Substitutions in a minibinder against a Pseudoalteromonas DUF3293 protein

The starting design was a 64-residue minibinder with three helices, which sat with its first two helices against a largely helical face of the target, a DUF3293 domain-containing protein from Pseudoalteromonas.

Target sequence: MQSKANLSRKIDPNLWQLYLEVYFQPLQPLRFATHGMILSLWNPCGKVLCEKENRRLSRFWQGALQRANVPYQLLWGGDKQMQYRELSAYIKCDLTSGYQWAARLNQLGFYYVDNNQLHLYNSGDTAQSDVVADNIVSRLCFVELPKNNLAIQTKNRV

Starting binder sequence: MKKMTFAEFLEFPDDKFFGNEGLRDFFQYILVNTDFDDDDTFTIDELKKYIKKIKKEFDKEYKN

A model of the two together, with the target as the first chain:
Amino acid sequence: MQSKANLSRKIDPNLWQLYLEVYFQPLQPLRFATHGMILSLWNPCGKVLCEKENRRLSRFWQGALQRANVPYQLLWGGDKQMQYRELSAYIKCDLTSGYQWAARLNQLGFYYVDNNQLHLYNSGDTAQSDVVADNIVSRLCFVELPKNNLAIQTKNRV
Amino acid sequence: MKKMTFAEFLEFPDDKFFGNEGLRDFFQYILVNTDFDDDDTFTIDELKKYIKKIKKEFDKEYKN
């Protein structure tokens, strides 16, 4: 009885659909291996934070990756025009480590690249996953970044 | 007296800690609400005082 209640951190279907429509814009040319995760460094639990808060989070977790000697590369994850974009990391790790990193960063979902195929995973429910694209190249974009970012709360808290 | 940096303190939580949803939320609260730099150093007693203070703030914000 309690195991049923503890299984579900289901992601809302509308939010899951938005995650399936993701695009990525690398800060530098990507050097994808055959395996690795893409994990947002911003807005944990899907809550939009201000610039200062997201900067603190991304700085800390980049430091954690560096101290763990985990190779990573930065990219934007968002809509095709990058109007909503979150600073994200491509992290060279296996899927098991991917779930662990997603839990540490308190992220609802993450992406995984396996033999160029792009997957979406629910970090809190191993039974929820989908194929996003047969080749991640179809989800790369290279736009001029809009001045405003819908993924940043404009009112500062302090 | 033994001192540690704030960064060292933030590395104490392990996978069991991060398996707990409430503790993940608390850890995130610390990261976004602290004024300390990574290199700031503290005694254990100072860290205990800090944890008590920020836990009270977290509980106020996350409990109705």

Binder L10, F27, L31 and V32 covered a hydrophobic patch formed by target L57, F60 and W61. Around it, binder E11, D15, D35 and E61 formed salt bridges with target R67, R104, R56 and R157, respectively, while binder R24, D25 and Q28 hydrogen-bonded to target N106. All structures and binding effects here are computed estimates, presumably reasonable but never measured. Each mutant was made from the best design so far, called the baseline, and compared with it.

D25A, in helix 2 of the binder, was predicted to destabilize the complex severely. The aspartate had hydrogen-bonded to target N106, which a methyl side chain cannot do. The mutant could not be placed reliably on the target, so blaming that bond is only an inference.

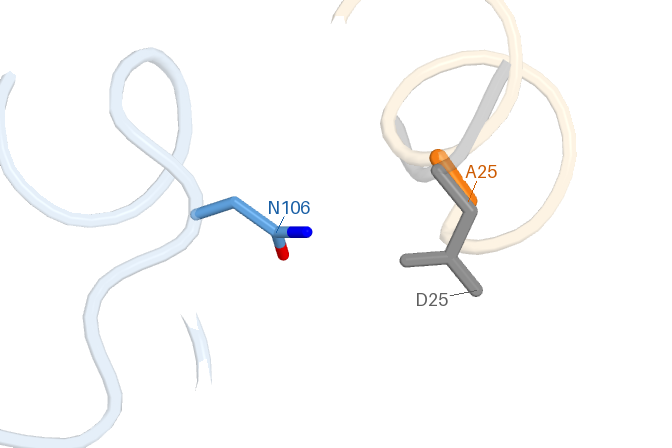
D25A laid onto the baseline pose near target N106, with the old side chain in gray, the new one in orange and the target in blue. Only one of the repeated predictions is pictured each time, with dashes for its possible hydrogen bonds; the text counts only contacts that most of the models share.

D25Q was disfavored by the calculation. Glutamine can form hydrogen bonds, but it is longer than aspartate and uncharged, and no dependable binding mode emerged. Together with the alanine result, this suggested that the spot beside target N106 suits a short carboxylate. Binder D25 stayed.

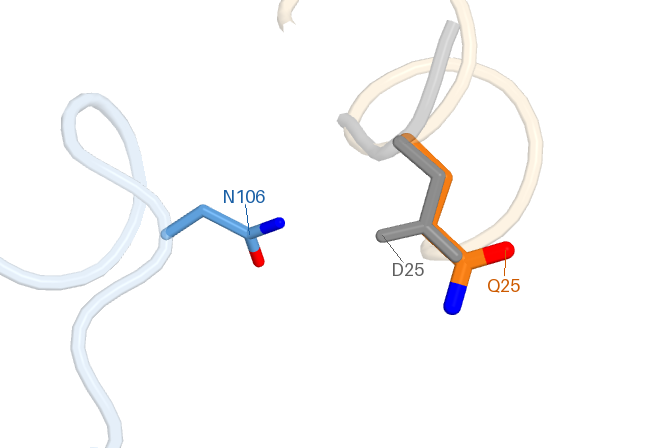
D25Q superimposed on the baseline pose, next to target N106.

F27L was predicted to be neutral. The helix 2 phenylalanine had rested against target F60 and W61, whereas leucine made no consistent contact. The binder shifted, bringing its A7 and E11 onto target F60 while its D15 and F18 let go of target R104. The gains and losses may have cancelled, and the substitution was not kept.

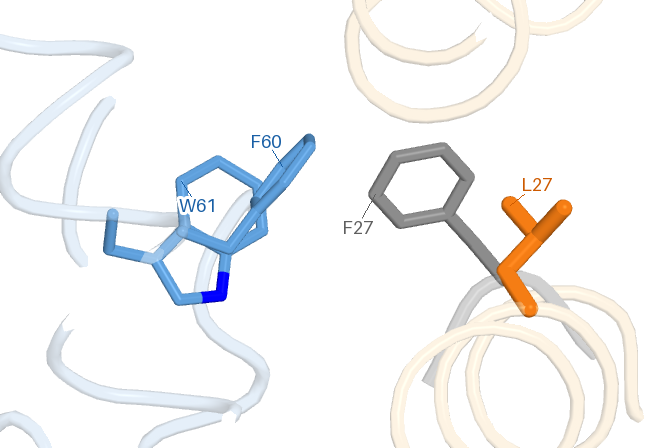
F27L with target F60 and W61.

With M4I and K48E together, computed binding went down. Neither original residue, in the opening loop and helix 3 respectively, had touched the target consistently, and the mutant's placement was uncertain. The contacts do not explain this result, and the starting design remained the baseline.

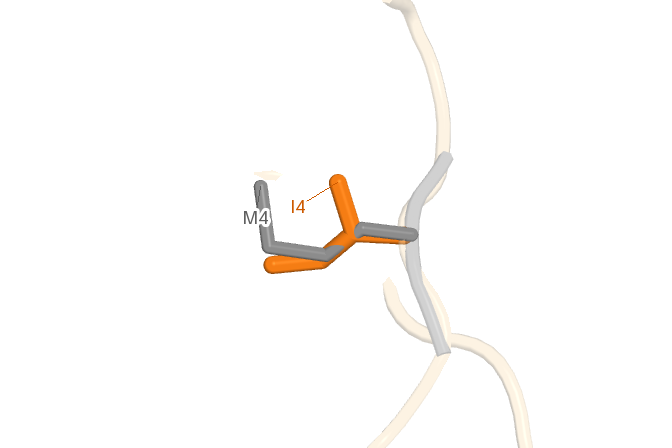
M4I laid onto the baseline pose, with no target residue near enough to draw.

Q28T, in helix 2, increased predicted affinity. Like the glutamine, threonine lay against target P44 and hydrogen-bonded to target N106. Elsewhere, target R56 exchanged its salt bridge with binder D35 for a backbone hydrogen bond with binder F36. A shorter, less flexible side chain may have done the same job at a lower entropic cost. This mutant became the baseline.

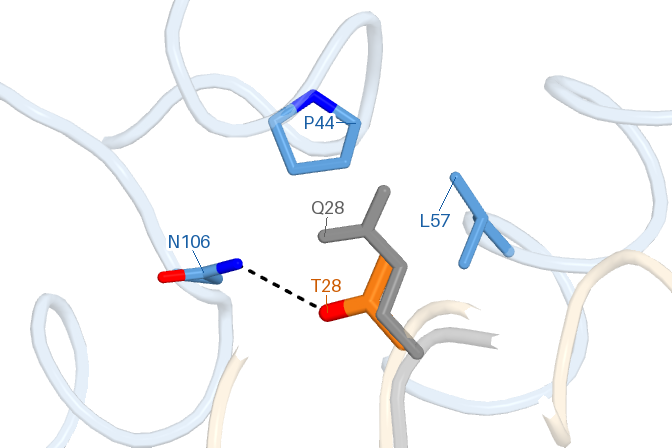
Q28T among target P44, L57 and N106.

The pair D14S and E21Q was predicted to be beneficial. Binder position 14, in helix 1, made no lasting contact before or after. In helix 2, E21 had touched target A5, hydrogen-bonded to S8 and formed a salt bridge with R9; the glutamine instead hydrogen-bonded to target R9 and N106. Binder F36 lost its bond to target R56. An amide can both donate and accept hydrogen bonds, which may suit this polar spot, but neither substitution was tested alone. Both were carried forward.

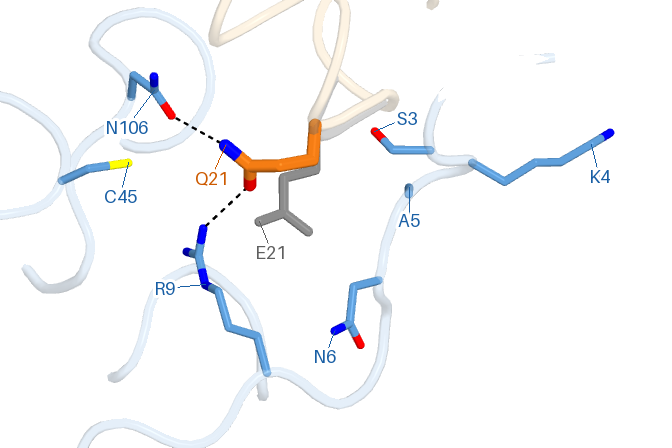
E21Q with nearby target residues, including A5, R9 and N106.

L31G sent computed binding sharply down. This helix 2 leucine had nestled against target L57, F60 and W61, and without it no convincing complex was found. Glycine offers that patch no side chain and also tends to weaken helices, so both effects may have contributed. The leucine was retained.

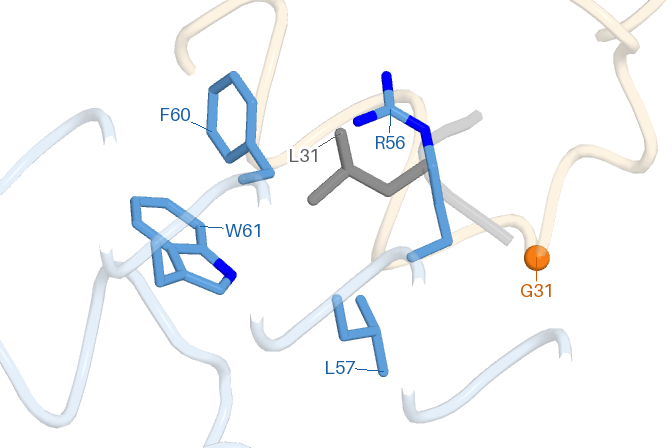
L31G laid onto the baseline pose, facing target R56, L57, F60 and W61.

The calculation favored G19E, in the loop between binder helices 1 and 2. Neither glycine nor glutamate held a steady contact there, although binder D15 gained packing and a hydrogen bond with target Q100. The effect may have been indirect, through a stiffer loop or added negative charge near a basic surface. G19E joined the baseline.

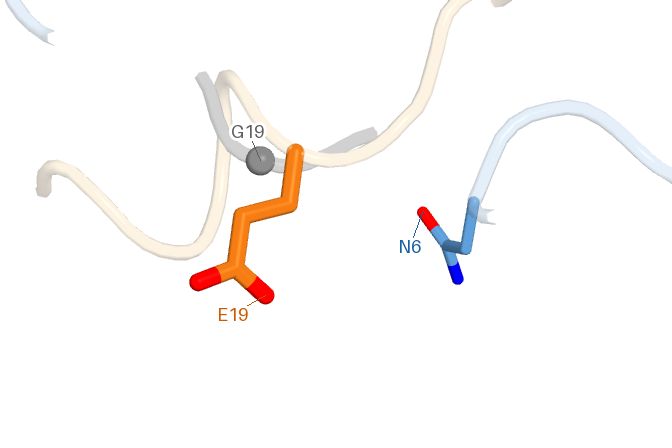
G19E and target N6.

F18P, R24Q and F27I together were predicted to stabilize the complex, and the binder settled into a different position. Its loop residue F18 had touched target A103 and R104, and proline kept the R104 contact. Binder R24 had lain against target A103 and N106, close to the like charge of target R9, while glutamine packed against target R104 and hydrogen-bonded to it. Binder I27 reached target F60 but, unlike the phenylalanine, not W61.

In the new arrangement, binder S14 met target F60 and hydrogen-bonded to target R104, while binder D15 lost target Q100 and binder Q21 lost target N106. Relief of charge repulsion is a plausible contribution, but no single substitution can be credited. All three were kept.

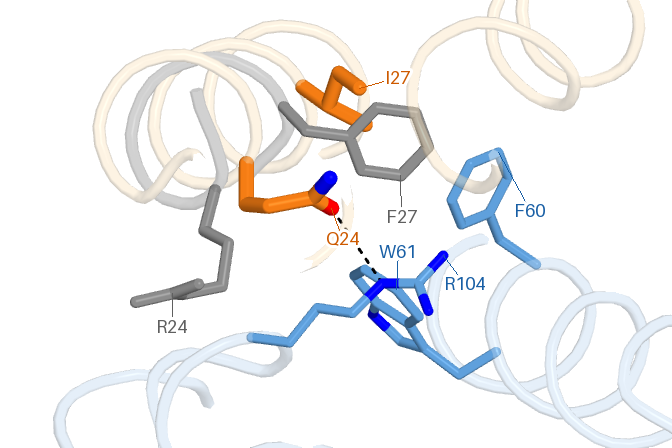
R24Q and F27I with target F60, W61 and R104, the old binder laid onto the new pose.

Predicted affinity increased with A7V in helix 1. Alanine had only grazed target F60, whereas valine packed against both F60 and R56. Binder F6 and D38 also came to rest on target R56, and binder E11 on target F60, although D38 lost a salt bridge with target R55. The extra methyl groups probably filled space at the edge of the hydrophobic patch. This became the baseline.

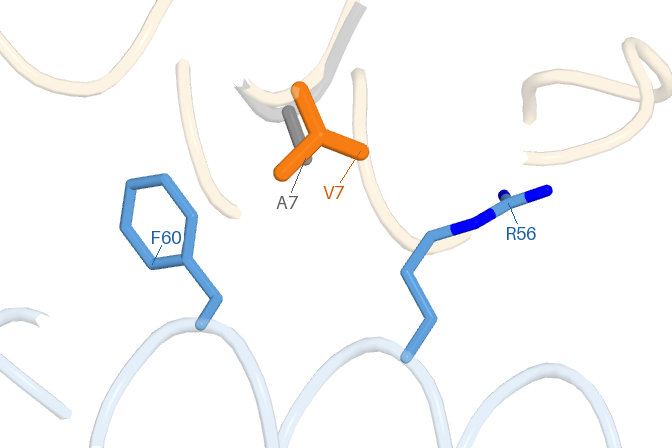
A7V beside target R56 and F60.

F36W, in the loop after helix 2, left computed binding essentially unchanged. The backbone hydrogen bond to target R56 persisted, and binder W36 and D35 added backbone bonds to target K52. These interactions did not involve the ring, which may be why enlarging it mattered little. The baseline kept F36.

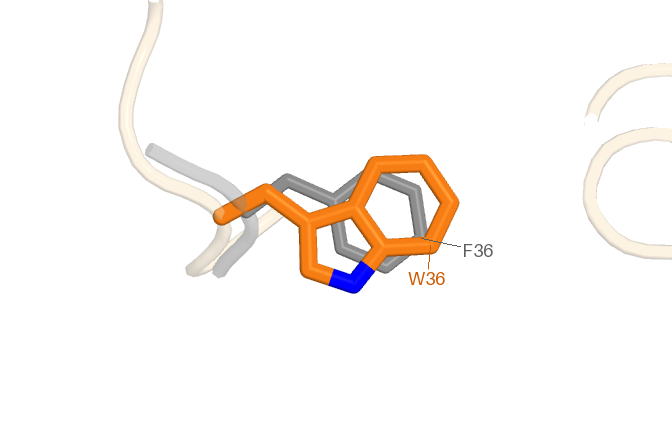
F36W, with no target residue close enough to be shown.

The combination of V32L, D38N and F58K was strongly disfavored by the calculation. In helix 2, leucine kept the valine's contacts with target L49 and L57 and added E53. Binder loop residue 38 gave up its packing and salt bridge with target R56 and moved onto F60, while binder position 58, in helix 3, stayed out of the interface. The binder shifted, and its F6 and V7 also lost target R56. Removing the charge at 38 could have been responsible, but the three effects cannot be separated. None was kept.

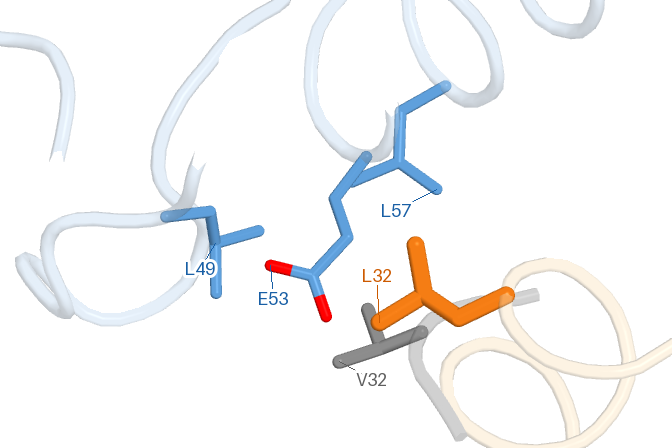
V32L with target L49, E53 and L57.

L31A was predicted to be deleterious. Alanine preserved the backbone hydrogen bond to target R56 and the packing against R56 and L57, but no longer reached F60. Binder V7, E11 and V32 also lost their packing on target R56, F60 and L57, respectively. Since alanine is a good helix former, this result and the earlier glycine both pointed to a need for leucine's nonpolar bulk, and L31 stayed.

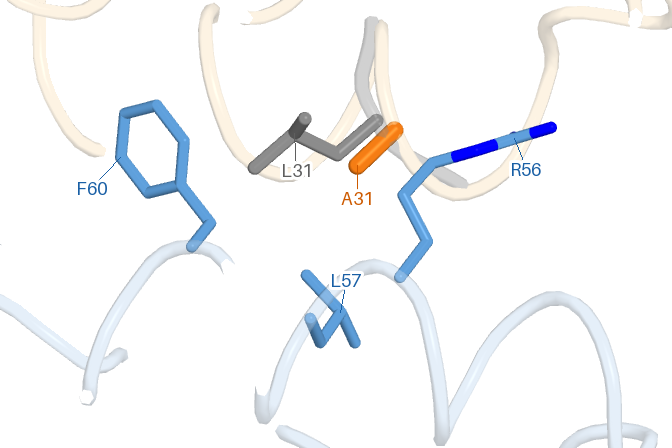
L31A opposite target R56, L57 and F60.

S14E caused a large decrease in predicted affinity. Serine had fitted against target F60 and hydrogen-bonded to target R104 through both backbone and side chain. Glutamate replaced these contacts with a salt bridge to R104, but the binder moved, and the losses included the bridge from its D15 to target R67. A small residue apparently suited this spot better than a complementary charge, so serine was retained.

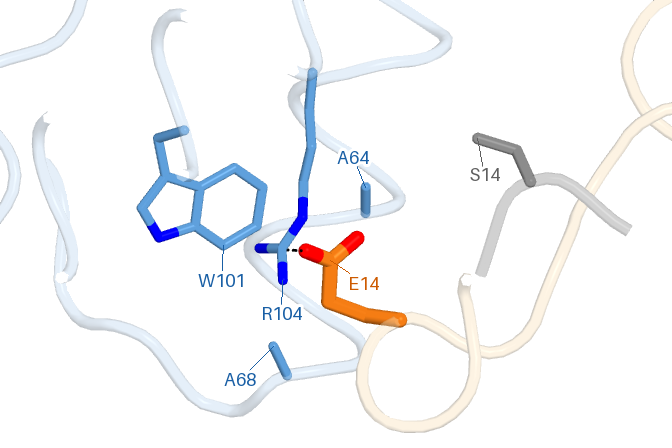
S14E with target A64, A68, W101 and R104, the old binder laid onto the new pose.

P18W was predicted to destabilize the complex greatly. Proline had touched only target R104, while tryptophan spread over target A64, A68, W101 and R104 and made a backbone hydrogen bond to R104. The binder shifted, its F17 arriving on target F60 and W61 as its V7 left R56 and F60 and its E11 stopped packing against target R67. The large ring seems to have gained its contacts at the expense of helix 1, and it was not adopted.

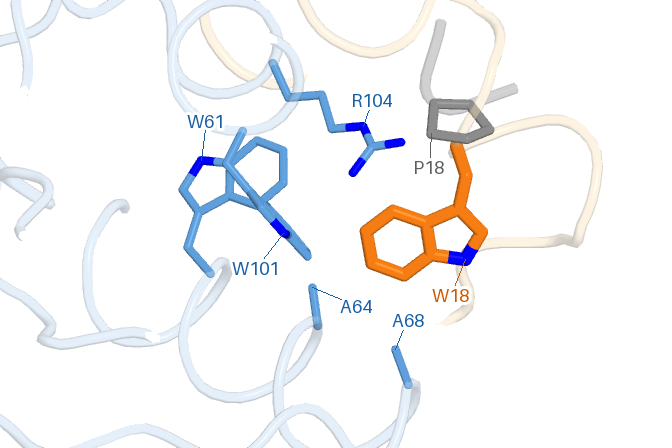
P18W among target W61, A64, A68, W101 and R104.

Computed binding fell steeply with Q21I. The glutamine had leaned on target A103 and hydrogen-bonded to its backbone. An isoleucine side chain cannot make that bond, a likely reason for the drop, though the mutant's position was too uncertain to inspect. The baseline was unchanged.

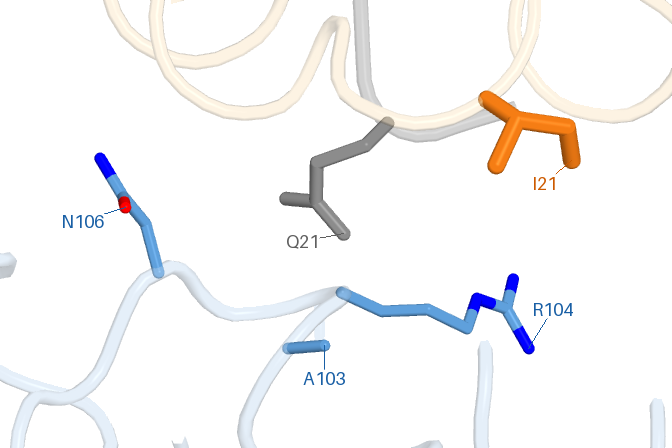
Q21I near target A103, R104 and N106.

T34K, in the loop after helix 2, decreased predicted affinity. Its backbone hydrogen bond to target R56 survived, but binder F6 lost contact with that arginine and binder D37 lost its salt bridge with target K52. A positive charge may have been unwelcome near these basic residues. Threonine stayed.

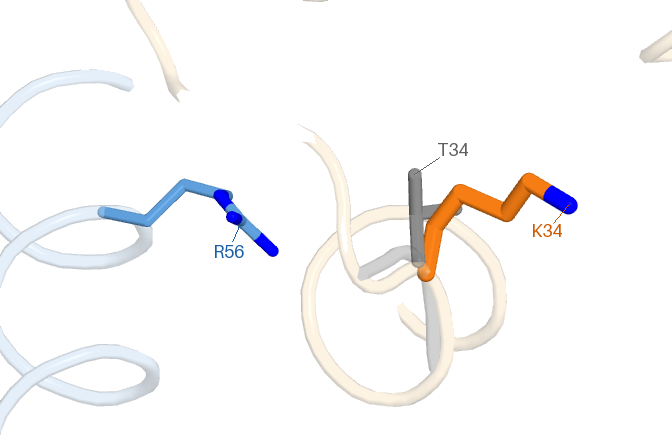
T34K next to target R56.

S14W, V32D and D38Y together were predicted to be highly deleterious, and no reliable pose was obtained. They put a bulky ring where serine had met target F60 and R104, placed a charge where valine had touched target L49 and L57, and removed the carboxylate paired with target R56. Any of these could have hurt, and none was carried forward.

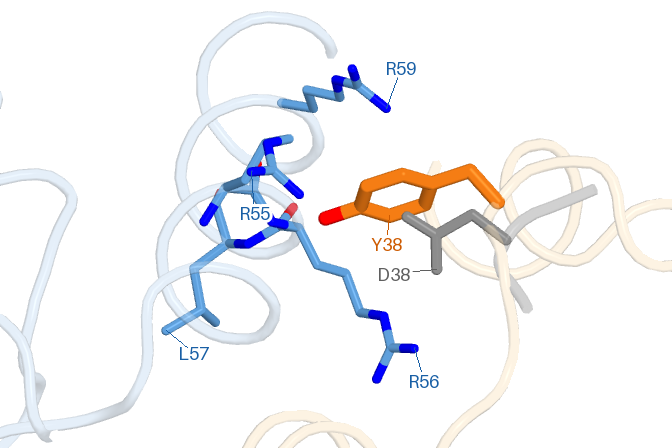
D38Y laid onto the baseline pose, with target R55, R56, L57 and R59.

The best design overall was therefore the baseline reached with A7V, carrying A7V, D14S, F18P, G19E, E21Q, R24Q, F27I and Q28T. The calculation favored it strongly over the start and modelled its interface with confidence.

Final binder sequence: MKKMTFVEFLEFPSDKFPENQGLQDFITYILVNTDFDDDDTFTIDELKKYIKKIKKEFDKEYKN

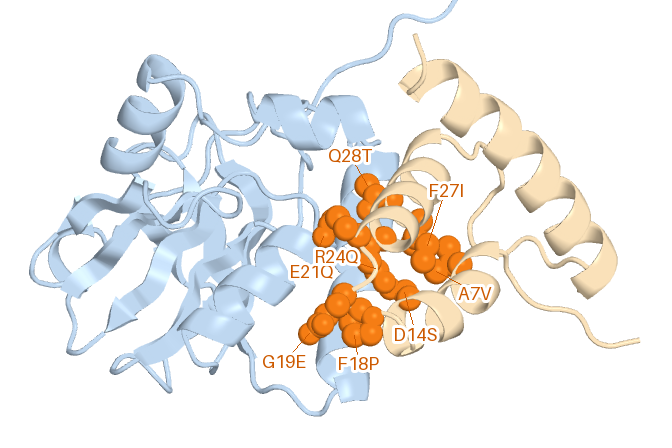
The whole final complex, with the target in pale blue, the binder in pale orange and side chains that differ from the start as orange spheres.

Against this target, the predictions favor a binder that covers target L57 and F60 with medium-sized aliphatic side chains. Binder V7, L10, I27, L31 and V32 did this, with the clearest evidence for valine at 7 and leucine at 31. Beside that patch they favor well-fitted polar residues: binder D25 and T28 for target N106, Q21 for the backbone of target A103, and Q24 and a small S14 for target R104, with a compact P18 alongside. At the rim, acidic binder residues matched the target's basic ones, E11 and D15 at R67, D15 at R104, D37 at K52 and D38 at R56, although none of these was tested alone. Backbone hydrogen bonds from binder L31, T34 and F36 also held target R56.

On the binder, the predictions argue against shrinking L31, replacing D25, making position 21 hydrophobic, putting lysine at 34, or introducing glutamate at 14 or tryptophan at 18. Those last two substitutions formed attractive new contacts while predicted affinity fell sharply, so any local gain should be weighed against what the rest of the interface gives up.